# Designing a nanobody against a WhiB family regulator

The target, a *Streptomyces* WhiB family transcriptional regulator: MSETRGIATAQMPNWRTLAACADVVDPDVMFPKPSDAAGTARAKAVCSHCPVRDLCLADALADEGGKTKDRRHGVLGGLTPAQRYGLYNRLRMRQKKQAAA

The starting nanobody: QVQLQESGGGLVQPGGSLRLSCAASGSFGRTIAWGWYRQTPGNQRELVATITLSGIPTYADSLKGRFTISRENAENTVYLQMNSLKPEDTAIYYCKYETLDDSDSYEDYWGQGTQVTVSS

The predicted pose of the binder on its target:
Amino acid sequence: MSETRGIATAQMPNWRTLAACADVVDPDVMFPKPSDAAGTARAKAVCSHCPVRDLCLADALADEGGKTKDRRHGVLGGLTPAQRYGLYNRLRMRQKKQAAA
Amino acid sequence: QVQLQESGGGLVQPGGSLRLSCAASGSFGRTIAWGWYRQTPGNQRELVATITLSGIPTYADSLKGRFTISRENAENTVYLQMNSLKPEDTAIYYCKYETLDDSDSYEDYWGQGTQVTVSS
């Protein structure tokens, strides 16, 4: 039985090998503390020219589901945990509006 | 800034098909969702279809599989293929781009609208 991961995985199953952060010497660069503005900017700069940035973000949102922001980690797809939580809430509100229509 | 150019509307007989296009140009933040909405006189705009970064489309239940949304990243264009059109599909159709900039600011951009008329 084949397992279907998120749509991003189905579209390009090896996309993680293309990620800009795959070449980073210290992988902790992508996990700055929330209070570390300089570290956050560095992580976002890595993502800013990543060829799979949108796929990475979509995959992170699908994997994280409805987790609160303190249960999300790292800069993924160019967004912090707080930013991804905010985006999740905006998308969830749209789904509720579509279901009521 | 952002300019949305819609095309593909017009007059069609029941059972016919139309393909709407919406091309975005200009400088804007990172687009996170693309949508089509429609509006009849005296009513609020209603959702027709959306597609997000995941690539998974969502449709209003009333369409019963007659419409398909898609996008082309290289052209920064979103499409709505409308098949088996019915008179009740007559409306002004608007495209919508939803963006997020680096300052966590969400911006919604709407097209000017394109008329679709389905009449015998």

The site is largely helical. Its hydrophobic residues, including Leu57, Leu79, Leu87 and Leu91, lie among charged ones, notably Arg53, Asp54, Arg90 and Arg94. All structures and binding effects described here are computed, and none has been measured.

Residues are numbered sequentially along each chain, without an antibody numbering scheme. Every change is made in the binder and compared with the template, the best design so far, beginning with the starting nanobody.

## 1. Positions 57, 101 and 105

Pro57Thr in CDR2, with Asp101Gly and Ser105Pro in CDR3, ranks worse. None of the original residues touches the target steadily, yet the variant has no reliable pose. Contacts cannot explain this, though exchanging prolines and adding glycine may alter loop shape. The template stays.

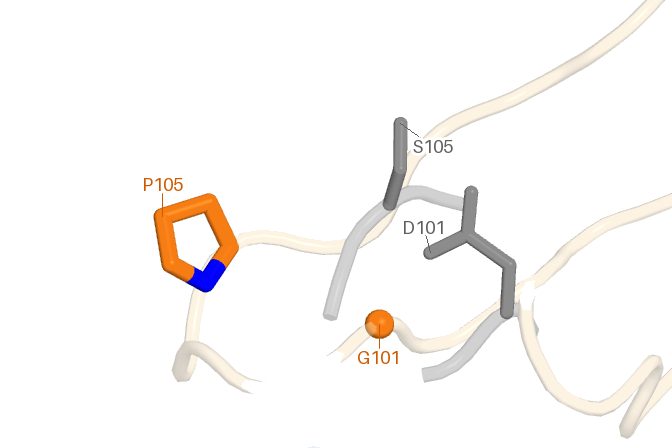
Asp101Gly and Ser105Pro, with old side chains gray and new ones orange; target residues, blue in these close-ups, are too distant to appear here. In every panel, a dashed line is a polar contact in that particular model; the discussion ignores those that don't recur across predictions.

## 2. Positions 58 and 104

Thr58Asn in CDR2 and Asp104Gly in CDR3 are together predicted to weaken binding. In the template, Thr58 rests against target Gln98 and Asp104 hydrogen-bonds to target Gln83. Glycine cannot make that side-chain bond, but the variant's placement is too uncertain to assign blame. Neither change is kept.

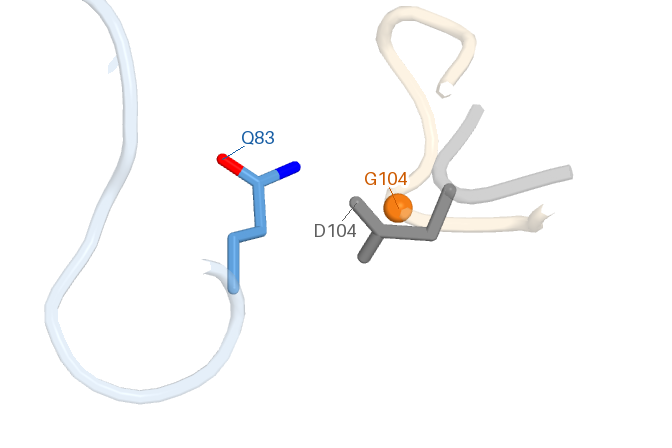
Asp104Gly beside target Gln83.

## 3. Positions 30, 53 and 98

Arg30Trp, Leu53Asn and Glu98Trp, one in each CDR, give a poorer predicted binder, which is discarded. Binder Arg30 forms a salt bridge with target Asp54, Leu53 lies against target Asp54 and Leu57, and Glu98 pairs with target Arg90 and Arg94. Neutral tryptophans cannot form salt bridges, which may be why no convincing pose emerges.

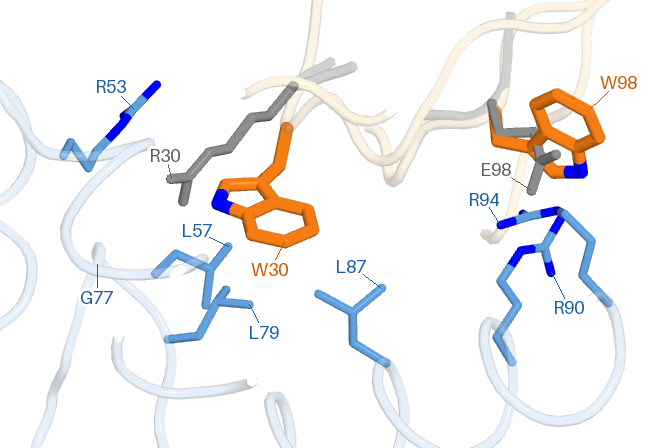
Arg30Trp and Glu98Trp overlaid on the template's pose, near target Arg53, Gly77, Arg90 and Arg94.

## 4. Positions 33, 50, 53 and 108

Ala33Val, Thr50Ile, Leu53Phe and Asp108Ile are expected to hurt, and the template stands. Binder Ala33 and Thr50 lie by target Arg94, while Asp108 pairs with target Arg90. Adding hydrophobic bulk and removing an acid plausibly suits this basic patch poorly, although the variant yields no dependable pose to inspect.

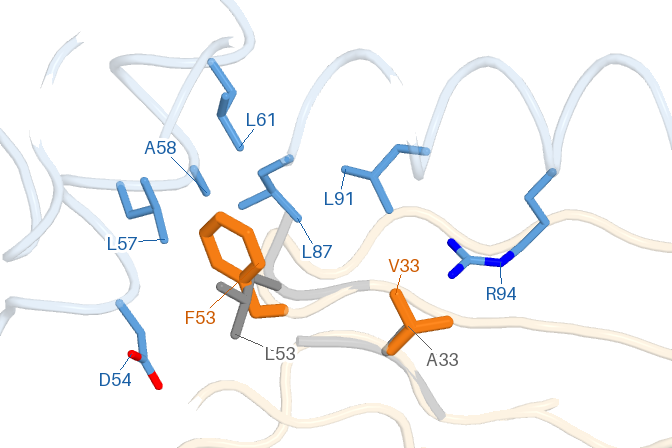
Leu53Phe and Ala33Val overlaid on the template's pose, near target Asp54, Leu57 and Arg94.

## 5. Positions 50, 53, 54 and 108

Thr50Tyr, Leu53Lys, Ser54Val and Asp108Tyr rank worse and are dropped. The acid facing target Arg90 is again removed, a large ring replaces the threonine beside target Arg94, and a charge replaces the leucine on target Leu57. With the pose unresolved, any of these could be responsible.

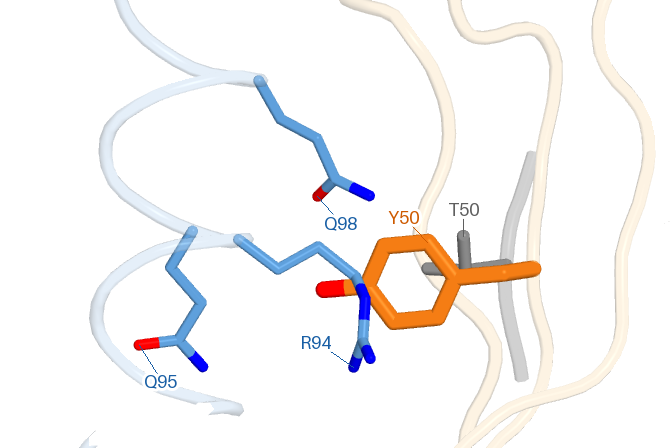
Thr50Tyr overlaid on the template's pose, near target Arg94, Gln95 and Gln98.

## 6. Positions 30, 53 and 54

With Arg30Ser in CDR1 and Leu53Val and Ser54Thr in CDR2, predicted binding is much stronger. This becomes the template.

Binder Arg30 pairs with target Asp54 but also presses against the like-charged target Arg53. Serine removes that apparent conflict, keeps the hydrogen bond to the target's Gly77 backbone and touches its Leu79. Binder Val53 still meets target Leu57, and Thr54, with its extra methyl group, reaches target Leu61.

The pose shifts. Framework Arg71 now pairs with target Asp54, while binder Asn73 and Thr58 hydrogen-bond to target Gln11 and Gln98, respectively. Binder Leu47 and Ile56 lose their packing, and Glu98 releases target Arg90. The credit belongs to the changes as a group.

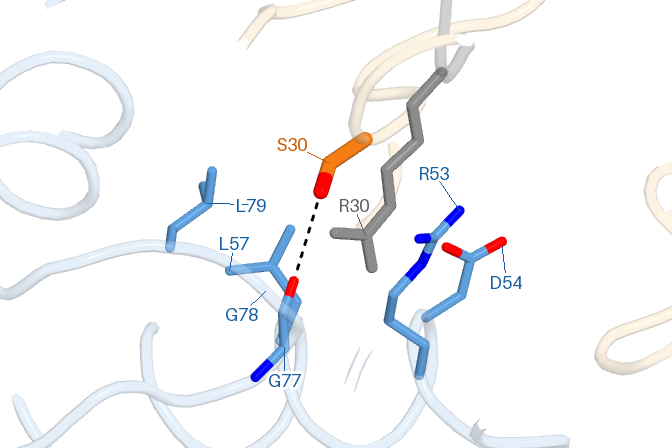
Arg30Ser among target Arg53, Asp54, Gly77 and Leu79.

## 7. Positions 28, 31, 32 and 106

Phe28Leu, Thr31Ala, Ile32Phe and Tyr106Phe leave predicted binding about the same, so the template remains. Binder Phe32 extends from target Leu87 to Arg90 and Leu91, and Phe106 lies on target Arg90 as tyrosine does. As the pose shifts, Glu98 regains target Arg90, but the hydrogen bonds to target Gly77 and Gln11 disappear. Gains and losses may cancel.

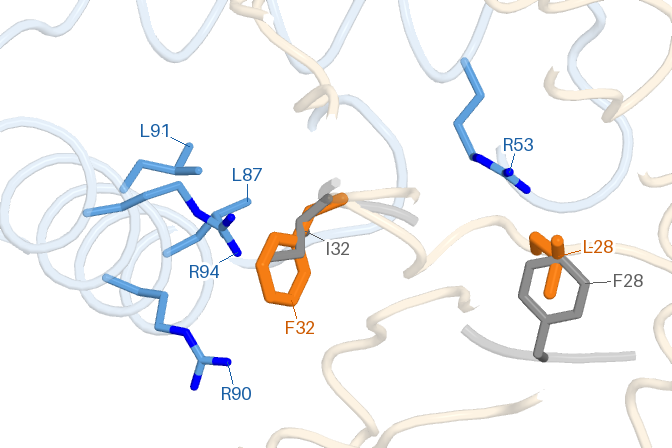
Ile32Phe and Phe28Leu with target Arg53, Leu87, Arg90 and Leu91.

## 8. Positions 32, 58 and 106

Ile32Val, Thr58Trp and Tyr106Gln rank about level with the template and are not adopted. Valine still covers target Leu87. Tryptophan touches target Gln98 without threonine's hydrogen bond, and binder Gln106 leaves target Arg90. The shifted pose also loses the bond to target Gln11. These contacts seem dispensable here, unless something else compensates.

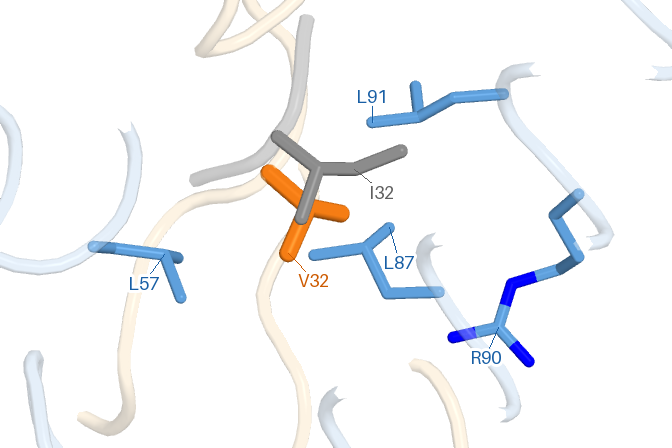
Ile32Val near target Leu57, Leu87, Arg90 and Leu91.

## 9. Positions 28, 58, 100 and 106

Phe28Leu, Thr58Lys, Leu100Glu and Tyr106Leu are predicted to weaken binding greatly and are rejected. No reliable pose is found. Step 7 tolerates Leu28, and steps 7 and 8 tolerate other residues at 106, so suspicion falls on the new charges. Glu100 is a particularly poor chemical match for target Leu79, which Leu100 covers.

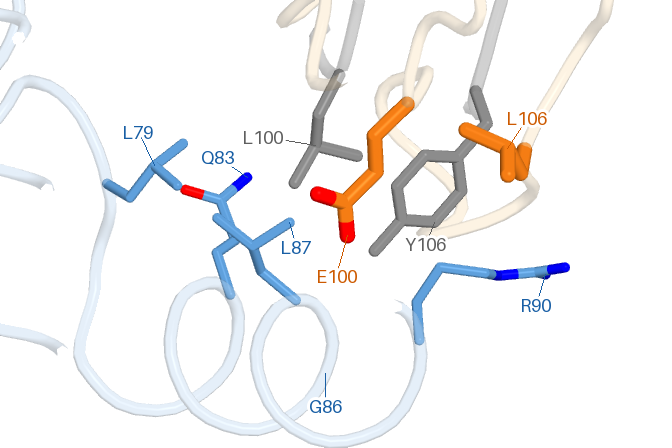
Leu100Glu and Tyr106Leu near target Leu79, Leu87 and Arg90.

## 10. Positions 32 and 58

Ile32Val with Thr58Asn ranks better and becomes the template. The smaller Val32 keeps the contact with target Leu87, while Asn58 touches target Gln98 without the former hydrogen bond. The contacts do not explain the gain. Each change has already appeared in a variant that fails to improve, so context evidently matters.

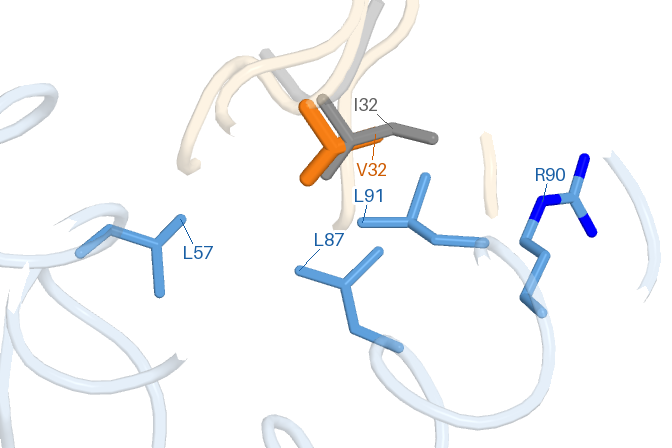
Ile32Val beside target Leu87, with Leu57, Arg90 and Leu91 nearby.

## 11. Positions 30, 58 and 104

Ser30Arg, Asn58Thr and Asp104Gly make a much poorer predicted binder and are set aside. Arg30 recovers its salt bridge with target Asp54 but again crowds target Arg53. Thr58 regains its hydrogen bond, Gly104 gives up the one to target Gln83, and the shifted pose loses packing on target Leu55 and Leu61. Charge repulsion is a plausible cause, though it is not tested alone.

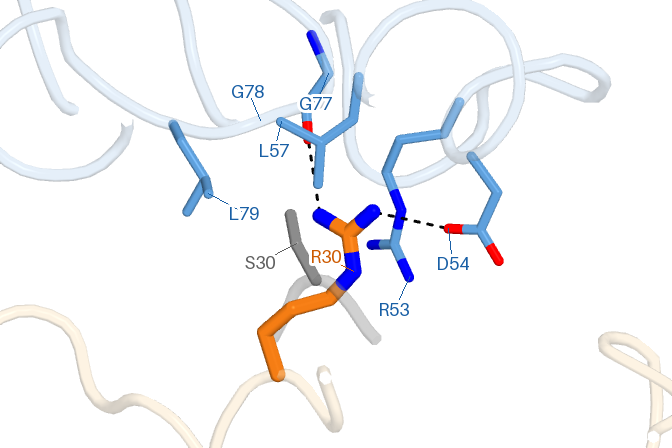
Ser30Arg near target Arg53, Asp54 and Gly77.

## 12. Positions 28, 100, 104 and 105

Phe28Lys in CDR1, with Leu100Ile, Asp104Gly and Ser105Arg in CDR3, is predicted to strengthen binding. The variant becomes the template.

Ile100 preserves the hydrophobic contact with target Leu79. Lys28 and Arg105 have no steady partner, and Gly104 only grazes target Gln83. The new bonds arise elsewhere: binder Thr31 hydrogen-bonds to target Asp54, and binder Asp102 to target Lys44. Some packing by Ser30, Trp34 and Thr52 is lost. The benefit may come from subtle loop adjustments, and the bond to target Gln83 is evidently not essential.

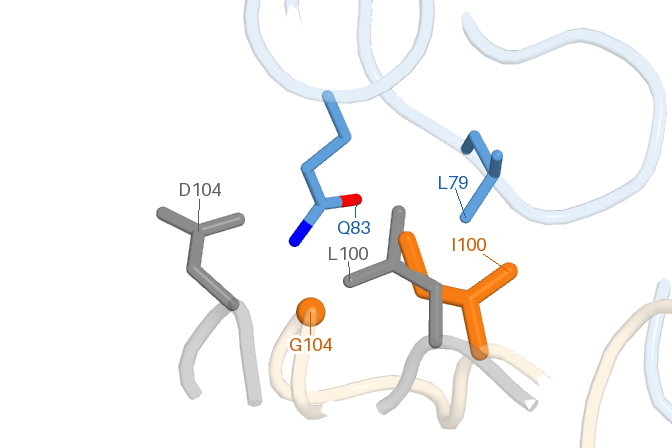
Leu100Ile and Asp104Gly beside target Leu79 and Gln83.

## 13. Positions 30, 52, 54 and 102

Ser30Arg, Thr52Leu, Thr54Ile and Asp102Glu rank far worse, with no trustworthy pose, and the template is retained. In it, target Arg53 hydrogen-bonds to Ser30 and forms a salt bridge with Asp102. Arginine and the longer glutamate could upset this arrangement. The larger CDR2 side chains could also crowd target Leu91, Ala58 and Leu61.

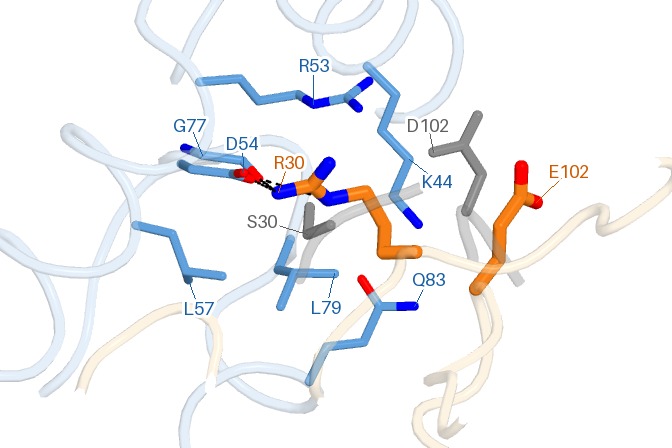
Ser30Arg and Asp102Glu near target Lys44, Arg53 and Asp54.

## 14. Positions 30, 54 and 56

With Ser30Thr, Thr54Val and Ile56Pro, predicted binding is weaker, so none is kept. Thr30 retains serine's hydrogen bonds and adds contact with target Leu57. Binder Val54 touches target Leu61 and Leu91, while Pro56 has no steady partner. However, framework Arg71 and Asn73 lose their bonds to target Asp54 and Gln11, which may outweigh the added packing.

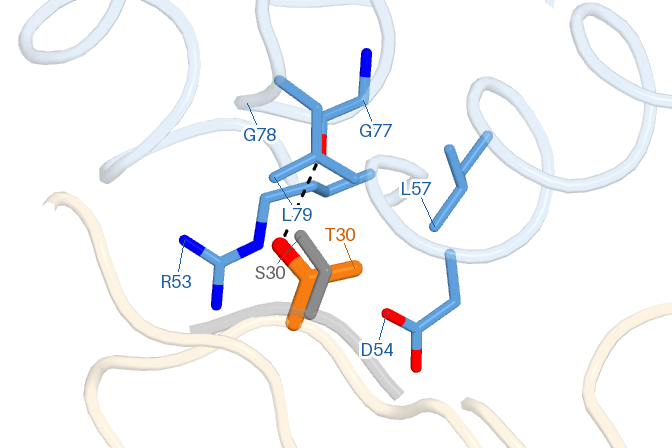
Ser30Thr among target Arg53, Leu57 and Gly77.

## 15. Positions 30 and 52

Ser30Ala and Thr52Asp are expected to hurt and are not carried forward. Lacking a hydroxyl, alanine loses the hydrogen bonds to target Arg53 and Gly77. Aspartate keeps the contact with target Leu91 but sets a charge against a hydrophobic side chain. Either could explain the decline, which occurs even though Glu98 regains target Arg90.

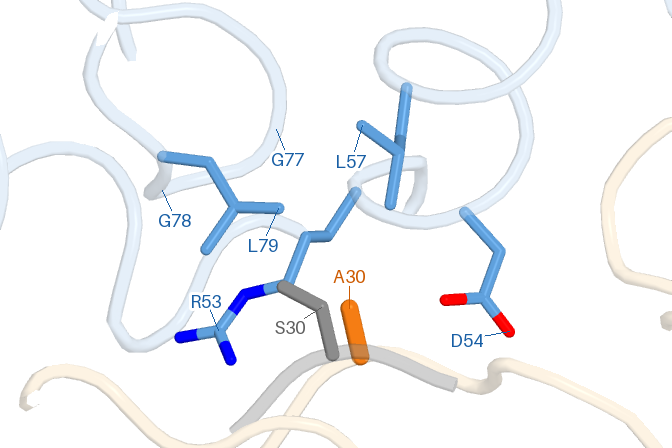
Ser30Ala near target Arg53, Asp54, Leu57 and Gly77.

## 16. Positions 54, 98 and 100

Thr54Ile, Glu98Leu and Ile100Val rank far worse, leaving the template in place. Leucine cannot replace Glu98's salt bridge with target Arg94, valine offers target Leu79 less surface, and isoleucine adds bulk beside target Ala58 and Leu61. These explanations remain tentative because the variant cannot be placed reliably.

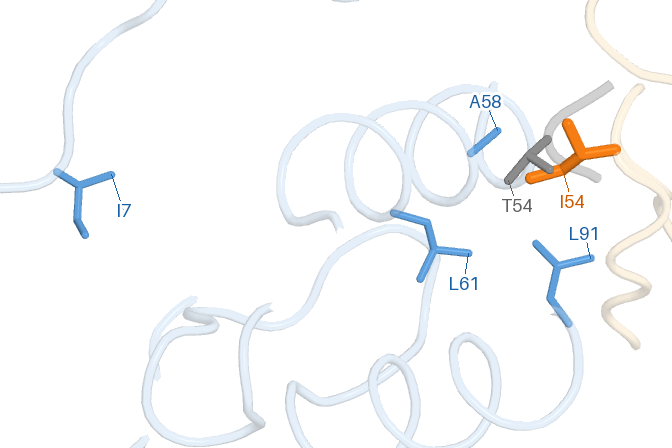
Thr54Ile near target Ile7, Ala58, Leu61 and Leu91.

## 17. Positions 33, 50 and 106

Ala33Thr, Thr50Ala and Tyr106Arg give much weaker predicted binding and are discarded. The pose is again uncertain. Binder Ala33 and Thr50 only brush the target, whereas Tyr106 rests on target Arg90. Since glutamine is tolerated at 106 in step 8, repulsion between arginines seems a likelier cause than loss of the ring.

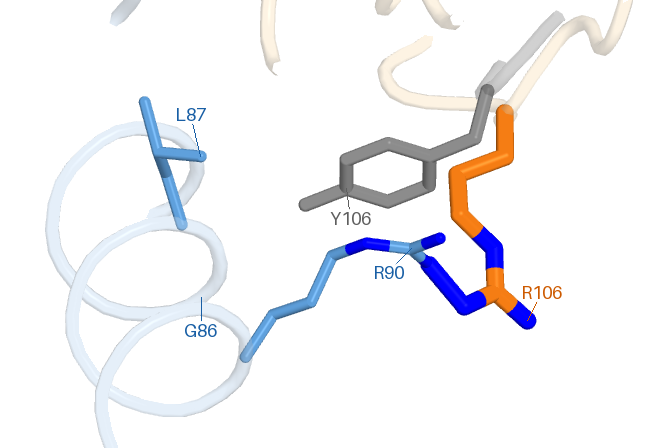
Tyr106Arg near target Gly86, Leu87 and Arg90.

## 18. Positions 32, 55 and 103

Val32Leu, Gly55Trp and Ser103Asp produce a poorer predicted binder, and the template holds. Leu32 adds contact with target Leu91, and binder Trp55 spreads over target Ile7, Gln11, Leu55 and Ala58. Asp103, like serine, hardly engages the target. Meanwhile, binder Val53 leaves target Asp54, and Asn73 loses its bond to target Gln11. The added bulk may displace existing contacts.

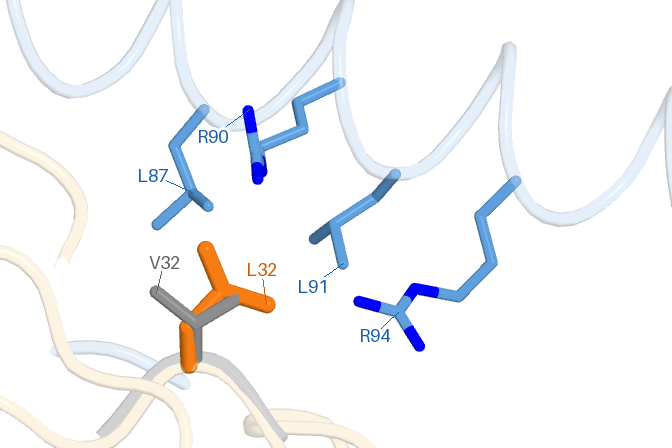
Val32Leu near target Leu87, Arg90, Leu91 and Arg94.

## 19. Positions 28, 32, 53 and 100

Lys28Phe, Val32Ile, Val53Leu and Ile100Leu are predicted to weaken binding sharply and are rejected. All restore starting residues, yet no dependable pose results. Binder positions 32, 53 and 100 remain hydrophobic, so the template's fit against target Leu87, Asp54 and Leu79 may depend on side-chain shape. The contribution of Lys28Phe cannot be separated.

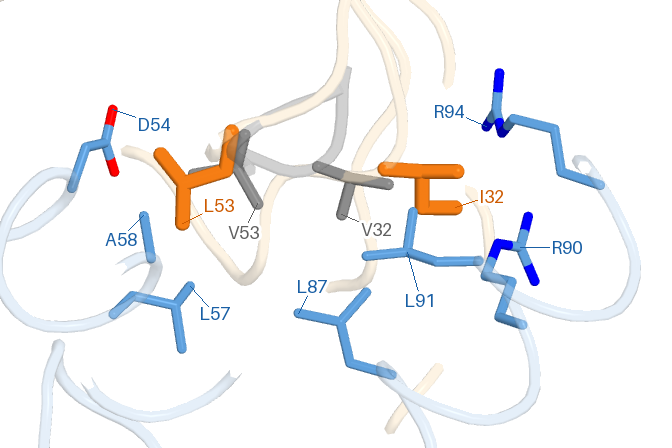
Val53Leu and Val32Ile overlaid on the template's pose, near target Asp54, Leu57 and Leu87.

## The resulting design

The best design is the template from step 12: QVQLQESGGGLVQPGGSLRLSCAASGSKGSTVAWGWYRQTPGNQRELVATITVTGIPNYADSLKGRFTISRENAENTVYLQMNSLKPEDTAIYYCKYETIDDSGRYEDYWGQGTQVTVSS

It carries Phe28Lys, Arg30Ser, Ile32Val, Leu53Val, Ser54Thr, Thr58Asn, Leu100Ile, Asp104Gly and Ser105Arg. It ranks far better than the starting nanobody, and its interface is predicted with confidence.

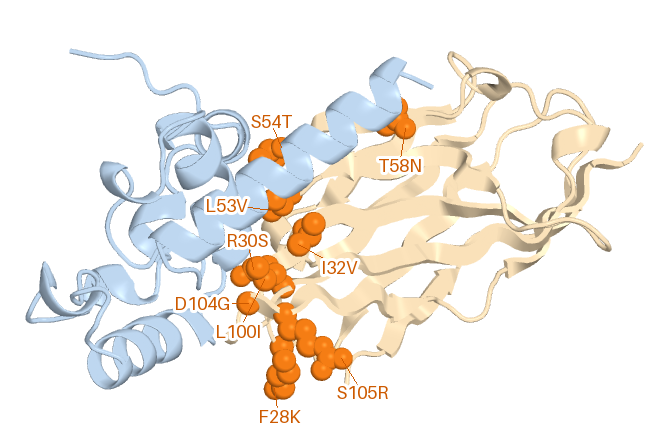
The final complex, with the target pale blue, the binder pale orange and side chains that differ from the start shown as orange spheres.

## What this target wants from a binder

Because changes are tested in groups, preferences at single positions are inferences. Around target Arg53, Asp54 and Gly77, the predictions favor a polar network. Binder Ser30 supplies a small hydroxyl side chain, Asp102 pairs with target Arg53, and Thr31 and framework Arg71 engage target Asp54. Framework Asn73 adds a hydrogen bond to target Gln11.

On the hydrophobic surfaces, the predictions favor compact, branched binder residues: Val32 on target Leu87, Ile100 on Leu79, Thr52 on Leu91, and Thr54 on Ala58 and Leu61, with Val53 alongside. Facing the other target arginines, they favor an acid at binder position 98 for Arg94 and an uncharged residue such as Tyr106 for Arg90.

The predictions argue against arginine at binder positions 30 and 106, charges facing the target's leucines, and removal of the acid at 98. They also give no support to adding bulk for its own sake, especially when the extra packing comes at the cost of the framework's polar contacts.